# Reshaping a nanobody against a DUF3168 protein

The target is a DUF3168 domain-containing protein from Oscillospiraceae, possibly one domain of it, and the binder is a 113-residue nanobody. All structures and binding effects here are computational predictions, with no experiments behind them.

Target: MKEPKDVRAILTATGLPVAYRMWEEGKSPDPPFCVYYAGQANNMAADGVVYFSAQRYTIELYTDAKEPETEALVERALTAAGIYWTKDETYIESEHMHEIIYEIEV

Starting nanobody: QVQLQESGGGLVQPGGSLRLSCAASGTDIELAFLGWYRQAPGKERELVASIRPTGLKSYAESVEGRFTISRDNVKNTLYLQMNSLKPEDTAMYYCRDRSDFSWGQGTQVTVSS

Here is the predicted structure of the unmutated complex.
């Protein structure tokens, strides 16, 4: 029997601070920290039938500097949970932070 | 239903500029977390720029300082200003809400001499 995957629990186990969608204004921790959120449902009703796709999440990891060890914490946790992930990276100049973005299906 | 339509691509010489547009319907882009992605032939799609509802912007290292993401909330349109274009910027460009995992047709940018 396949157990339900709990994205928050997986991320919390890394020891990094985690919030759903966003941190409240003025309450975000110092990097590193994570934010995650579910993607919008993209299933469509056809002839009165709804089909389901796998649930998708975006995970955003924020770091002050390029931190491969911190990225590995998230990646190992996802891989150990049997979750396929893809990775992008951008930089937020105004905040001086790296943003690492994981897209996953659970 | 959210729909995003890309336009503004074309053929340009190295060092040139283009401005891509992404017209949105079915969503208020002021409240959305939007990004520009690109995909070159034979390569995976990559995020090149994003803008948060707060207005905070981020860029991939490969385009930082050359590309600018912006939005016009009155026209409900996202933009990507691309300056100092290089051949490696040649790709199909897509706009996307980062919580939406569907892709549109995109707009082709080709940088060649």

Numbering is sequential along each chain, not by an antibody scheme.

The nanobody sits against the target's strands and neighboring loops. Its framework L47 lies on target D88 and T90. In CDR2, R52 forms a salt bridge with target E99, S58 hydrogen-bonds to target T90 and E99, and Y59 pairs backbones with target Y91. In CDR3, R96 bridges to target E103 and R98 to target E60 and E99, while F101 rests on target G39, R56 and E103.

Each design below changes the parent, meaning the best nanobody so far, and is compared with it.

## R52K and Y59K

Does the R52K/Y59K design lose affinity for the target?

Result: No, it is predicted to gain affinity and becomes the parent. In CDR2, K52 keeps arginine's bonds to target E99 and Y62 and adds a salt bridge to target E60, so lysine may fit this acidic patch better. K59 retains the backbone pairing with target Y91. Neither change can be credited alone.

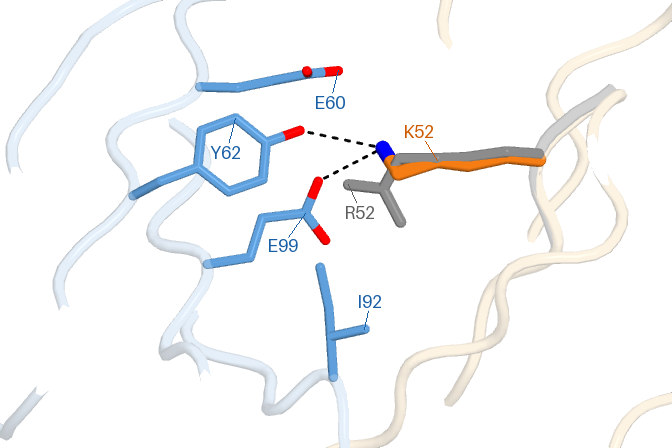
R52K, with the old side chain gray, the new one orange, and target E60, Y62, I92 and E99 blue. Dashes in these pictures mark polar contacts in a single prediction; the text follows the consensus of the predictions, so the two can differ.

## S58G

Is S58G worth synthesizing for tighter binding?

Result: Likely yes. Predicted binding improves, and the change is kept. Glycine gives up serine's hydrogen bond to target T90 and its packing on target I92, while binder S99 gains a backbone bond to target Q40. Removing the side chain may let CDR2 settle more comfortably against the strand.

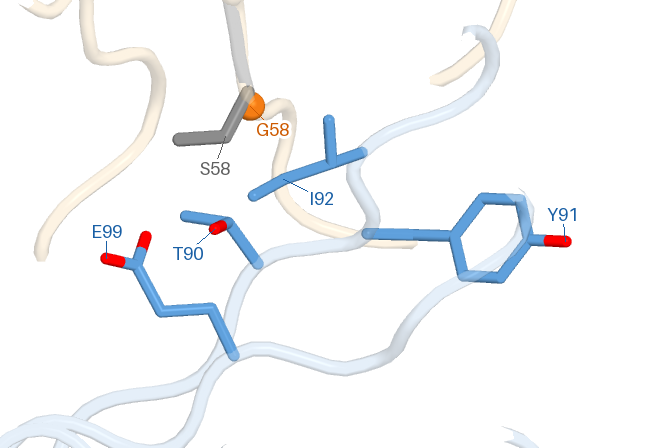
S58G beside target T90, Y91, I92 and E99.

## G58L and F101D

Do G58L and F101D push affinity up or down?

Result: Far down, in the prediction, and no reliable bound arrangement emerges. Leucine may crowd target residues 90 to 92, which glycine only grazes. Aspartate replaces a ring lying on target R56 and E103 and could repel the latter. Either could be responsible.

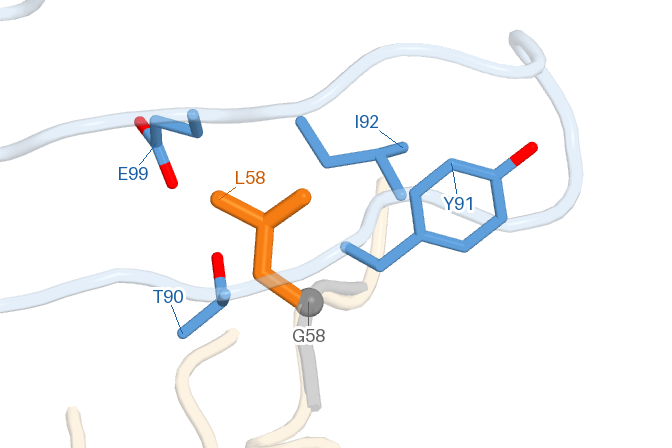
G58L laid onto the parent's pose, near target T90, Y91, I92 and E99.

## K57I and S99E

Is the nanobody a worse binder after K57I and S99E?

Result: No, it is predicted to bind better, and both changes carry forward. Binder E99 trades serine's backbone bond to target Q40 for a salt bridge with target R21, still resting on target Y37. Binder L31 and F33 now engage that arginine too. Position 57 hardly meets the target either way, so the new charge pair is the likelier, though unproven, cause.

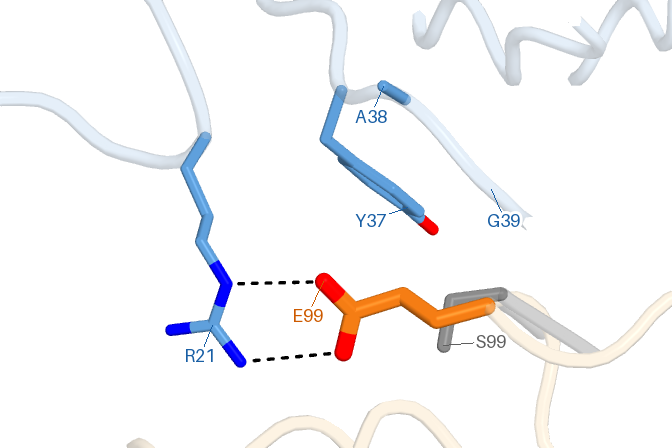
S99E among target R21, Y37, A38 and G39.

## S50D and R98K

Do S50D and R98K cost affinity?

Result: No, predicted affinity is about the same, and the parent stays. Binder K98 lies on target Y37 but lacks arginine's hydrogen bond to it and its bridges to target E60 and E99. D50 in CDR2 brings a like charge near target E99. The contacts do not explain why this is tolerated.

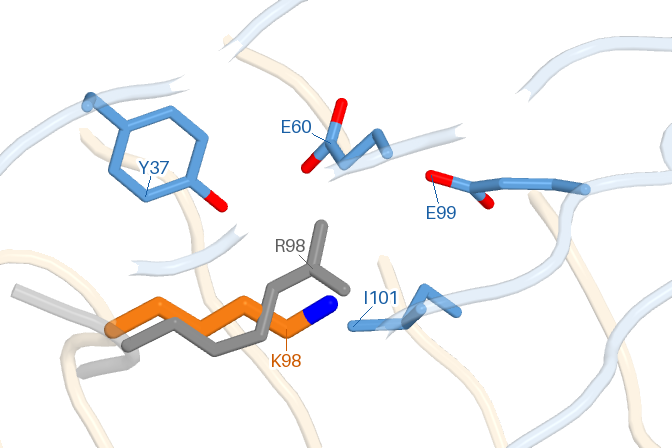
R98K with target Y37, E60, E99 and I101.

## L56Y and R96Y

Would L56Y with R96Y be worth making?

Result: No, it is predicted to bind far worse. Binder Y56 hydrogen-bonds to target E95 but loses leucine's contact with target I92. Y96 replaces a salt bridge to target E103 with a hydrogen bond and packing. These new contacts may be poor substitutes for a hydrophobic fit and a charge pair.

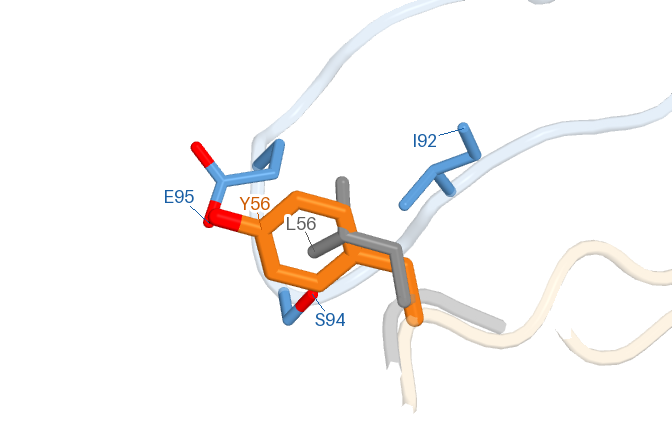
L56Y next to target I92, S94 and E95.

## S50K, E99W and F101P

Which way do S50K, E99W and F101P move affinity?

Result: Sharply down, by computation, with no dependable placement on the target. Tryptophan removes the charge that pairs with target R21, proline removes an aromatic ring and constrains the CDR3 backbone, and lysine lengthens a side chain near target T90. Their effects cannot be separated.

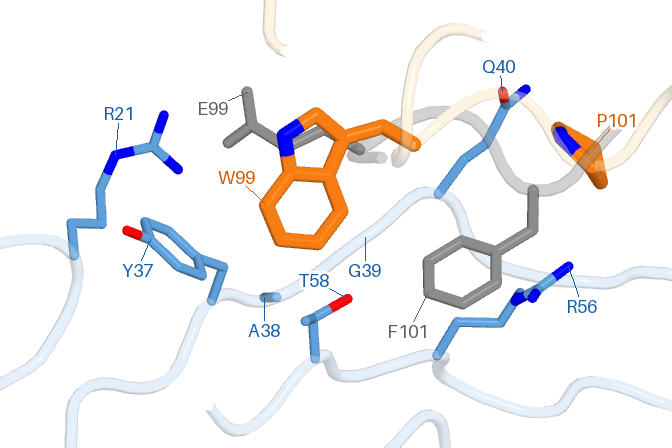
E99W and F101P near target R21, Y37, Q40 and R56.

## L31F, S50D and F101Y

Is binding worse than the parent's after L31F, S50D and F101Y?

Result: No, modelled binding is better, making this the new parent. Binder Y101 stays on target R56 and now packs against target Q40, bonding to it through the backbone. In CDR1, F31 keeps the backbone bond to target R21, and F33 gains contact with target E60. D50 again sits near acidic target E99, and binder K52 loses its bridge to target E60. The rings may drive the gain, but no change is isolated.

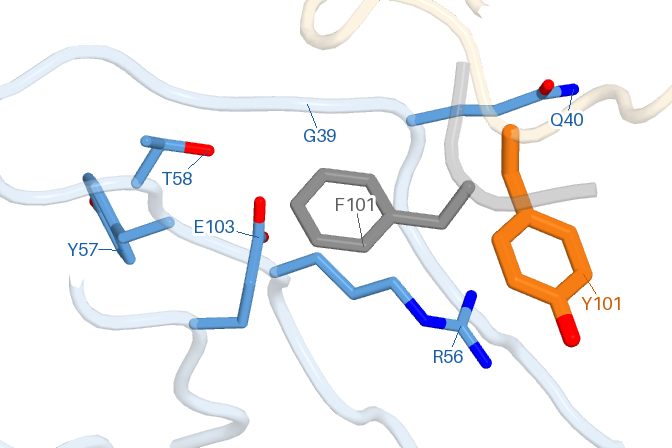
F101Y with target G39, Q40, R56 and E103.

## F33L and P53R

Does the F33L/P53R design lose affinity?

Result: Yes, the predicted loss is large. Binder F33 spans target R21, Y37 and E60, whereas leucine reaches only Y37. In CDR2, R53 abandons proline's contact with target M22 and puts positive charge near target R21. Reduced packing and repulsion plausibly add up.

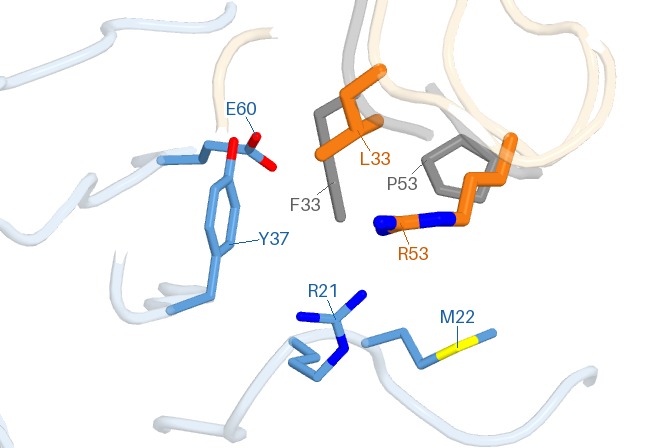
F33L and P53R facing target R21, M22, Y37 and E60.

## K59L and E99Y

Is K59L with E99Y a candidate for synthesis?

Result: No, it is expected to bind much worse. Binder Y99 lies against target R21 and Y37 but cannot form a salt bridge, and the binder's F31 and F33 let go of that arginine. L59 preserves the backbone pairing with target Y91, which makes the missing acid the more visible suspect.

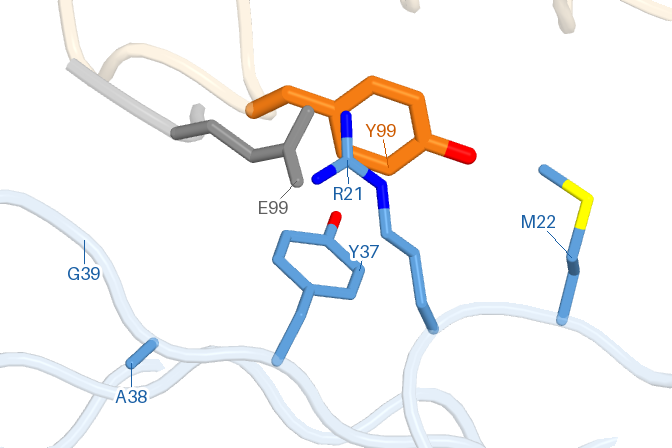
E99Y beside target R21, M22 and Y37.

## F31L, L34I and D50S

Do F31L, L34I and D50S raise or lower affinity?

Result: They lower predicted affinity. Binder L31 now only brushes target R21, losing the backbone bond, and position 34 has no lasting target contact either way. S50 removes the like charge near target E99, and binder K52 and R98 regain salt bridges, yet binder F33 and P53 lose packing. Relieving repulsion apparently does not compensate.

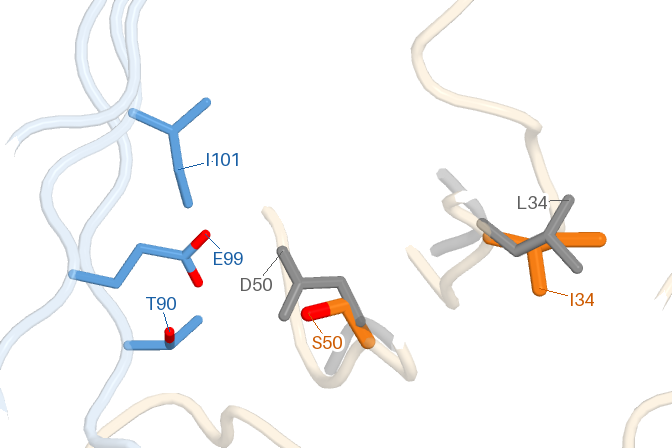
D50S and L34I, with target T90, E99 and I101.

## F33D and K59E

Do F33D and K59E make a poorer binder?

Result: Yes, predicted binding is worse. Binder D33 hydrogen-bonds to target Y37 but gives up the ring's broad packing and sits near the like charge of target E60. E59 still pairs backbones with target Y91, so position 33 offers the clearer explanation.

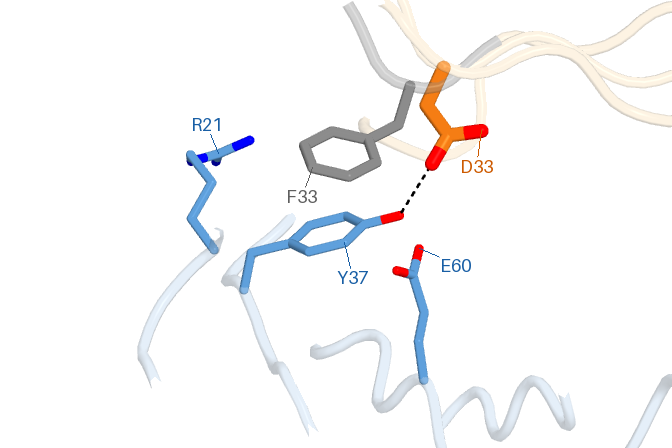
F33D among target R21, Y37 and E60.

## T54A

Does T54A cost affinity?

Result: No, computed affinity is about level, and the parent is retained. This CDR2 threonine only skims target M22, so alanine presumably has little to lose. Binder Y101's backbone bond to target Q40 also disappears without evident cost.

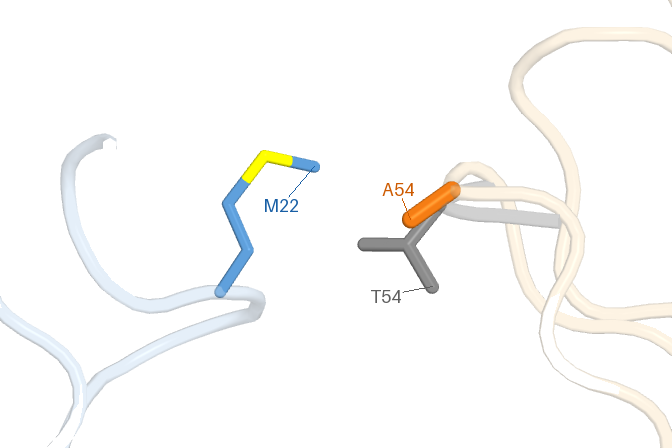
T54A near target M22.

## D50Y and Y101S

Should D50Y with Y101S be made for tighter binding?

Result: No, its modelled binding is far worse. Binder Y50 gains packing on target T90, E99 and I101 and a hydrogen bond to that glutamate. However, S101 keeps only the contact with target R56, and CDR1 loses its hold on target R21. Added bulk may shift the nanobody, or the lost CDR3 ring may dominate.

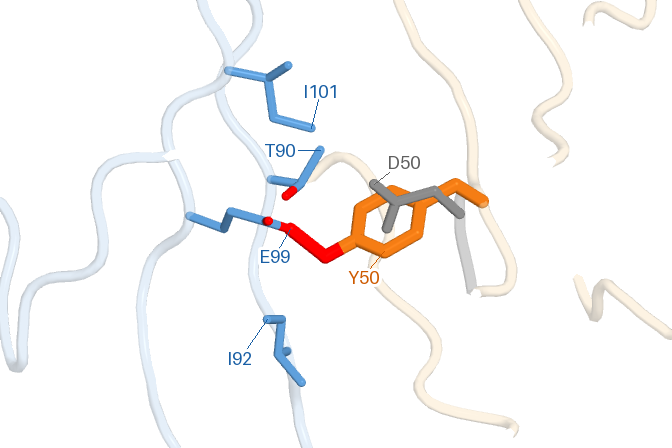
D50Y against target T90, I92, E99 and I101.

## F33N and Y101F

Where do F33N and Y101F take affinity?

Result: Down, according to the prediction. Binder N33 hydrogen-bonds to target Y37 and E60 in place of the ring's packing. F101 covers target G39, R56, Y57 and E103 but leaves target Q40. Since phenylalanine at 101 serves earlier parents, losing the ring at 33 may matter more, though both could contribute.

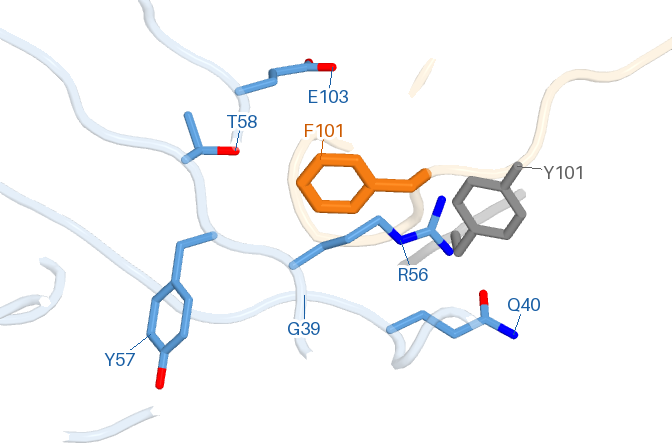
Y101F with target G39, Q40, R56, Y57 and E103.

## G58Q

Is the G58Q design a worse binder than its parent?

Result: Yes, it is predicted to be far worse, and its position on the target becomes uncertain. This lone change echoes the design containing G58L. Polar or hydrophobic, a sizeable side chain seems to lack room against target T90, Y91 and I92.

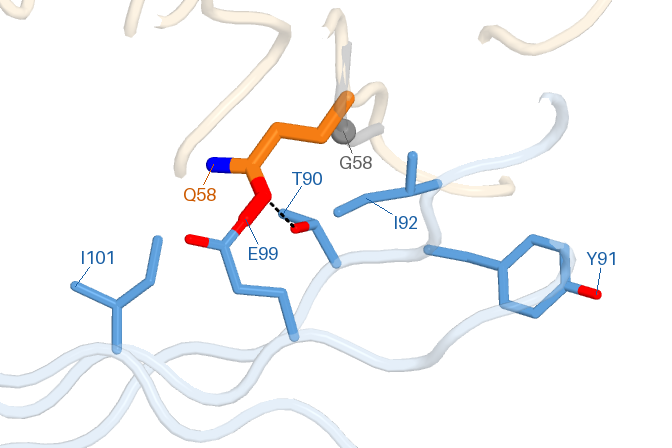
G58Q near target T90, Y91, I92 and E99.

## K59L and E99N

Is affinity lost with K59L and E99N?

Result: Yes, heavily in the prediction. Binder N99 makes a backbone bond to target Q40 but loses the bridge to target R21 and the packing on target Y37. This again points to the acid. However, the E99Y design also carries K59L, so leucine may share the blame despite its intact pairing with target Y91.

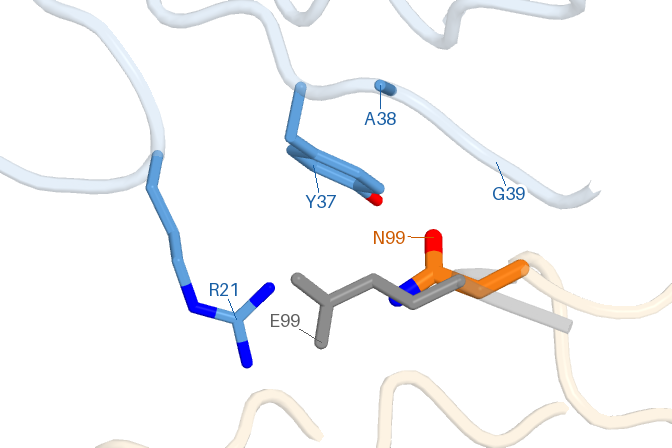
E99N beside target R21, Y37, A38 and G39.

## F33L and D50S

Is F33L with D50S worth synthesizing?

Result: No, it is predicted to bind worse. Binder L33 again reaches only target Y37, and binder F31 loses its bond to target R21. With serine at 50, binder K52 and R98 recover salt bridges, but these apparently cannot offset the reduced CDR1 contact.

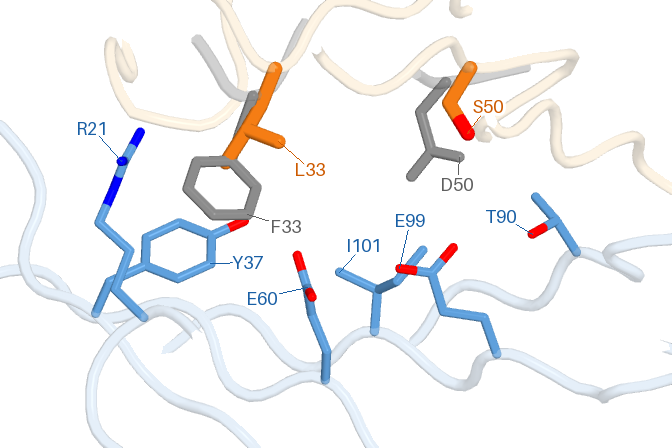
F33L and D50S with target R21, Y37, E60 and E99.

## D50T and Y101Q

Do D50T and Y101Q shift affinity up or down?

Result: Down, as modelled. Binder Q101 hydrogen-bonds to target R56 but loses target Q40. T50 removes the like charge near target E99 while making little contact, and binder R98 loses packing on target Y37 and I101. Polar bonds again seem a poor exchange for a ring, though the threonine may contribute.

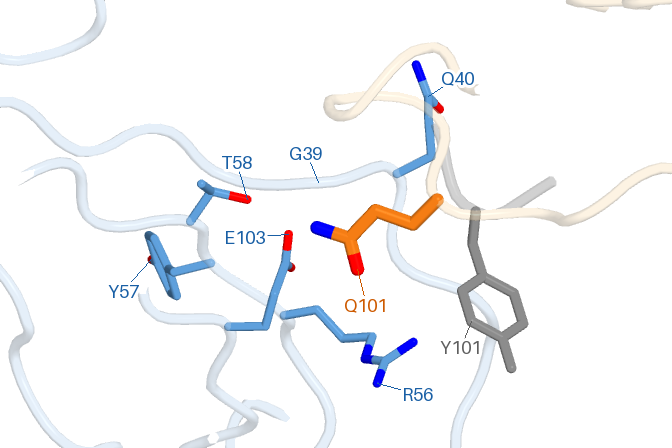
Y101Q facing target G39, Q40, R56 and E103.

## The resulting nanobody

The best design carries L31F, S50D, R52K, K57I, S58G, Y59K, S99E and F101Y. Its predicted binding is far better than the start's, and its interface is modelled with confidence.

Final nanobody: QVQLQESGGGLVQPGGSLRLSCAASGTDIEFAFLGWYRQAPGKERELVADIKPTGLIGKAESVEGRFTISRDNVKNTLYLQMNSLKPEDTAMYYCRDREDYSWGQGTQVTVSS

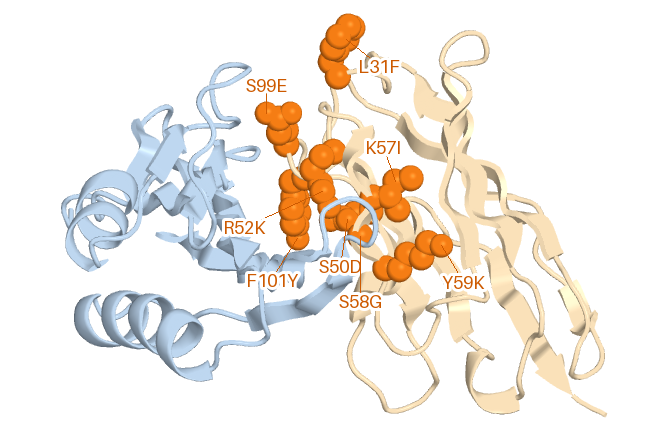
The final complex, with the target pale blue, the binder pale orange and the changed side chains as orange spheres.

## What the target wants

Along the target's strand from D88 to I92, the predictions favor a close fit: binder L47 and L56 supply hydrophobic packing, position 59 pairs through its backbone, and glycine at 58 leaves room. Glycine's advantage there is the clearest lesson, because it is tested in isolation.

The remaining preferences are inferred from combined changes. Around target R21, M22 and Y37, the predictions favor an acid at binder 99, phenylalanine at 33, proline at 53 and a backbone bond from 31. Target Q40 and R56 suit an aromatic ring at binder 101. The target's acidic E60, E99 and E103 are met by binder R98, K52 and R96 respectively, although lysine at 98 appears tolerated. Binder 54 accepts alanine, and the role of D50 remains unresolved.

The predictions argue against bulk at binder 58, positive charge at 53, removing the charges at 96 or 99, and trading the rings at 33 or 101 for smaller side chains, even ones that add hydrogen bonds.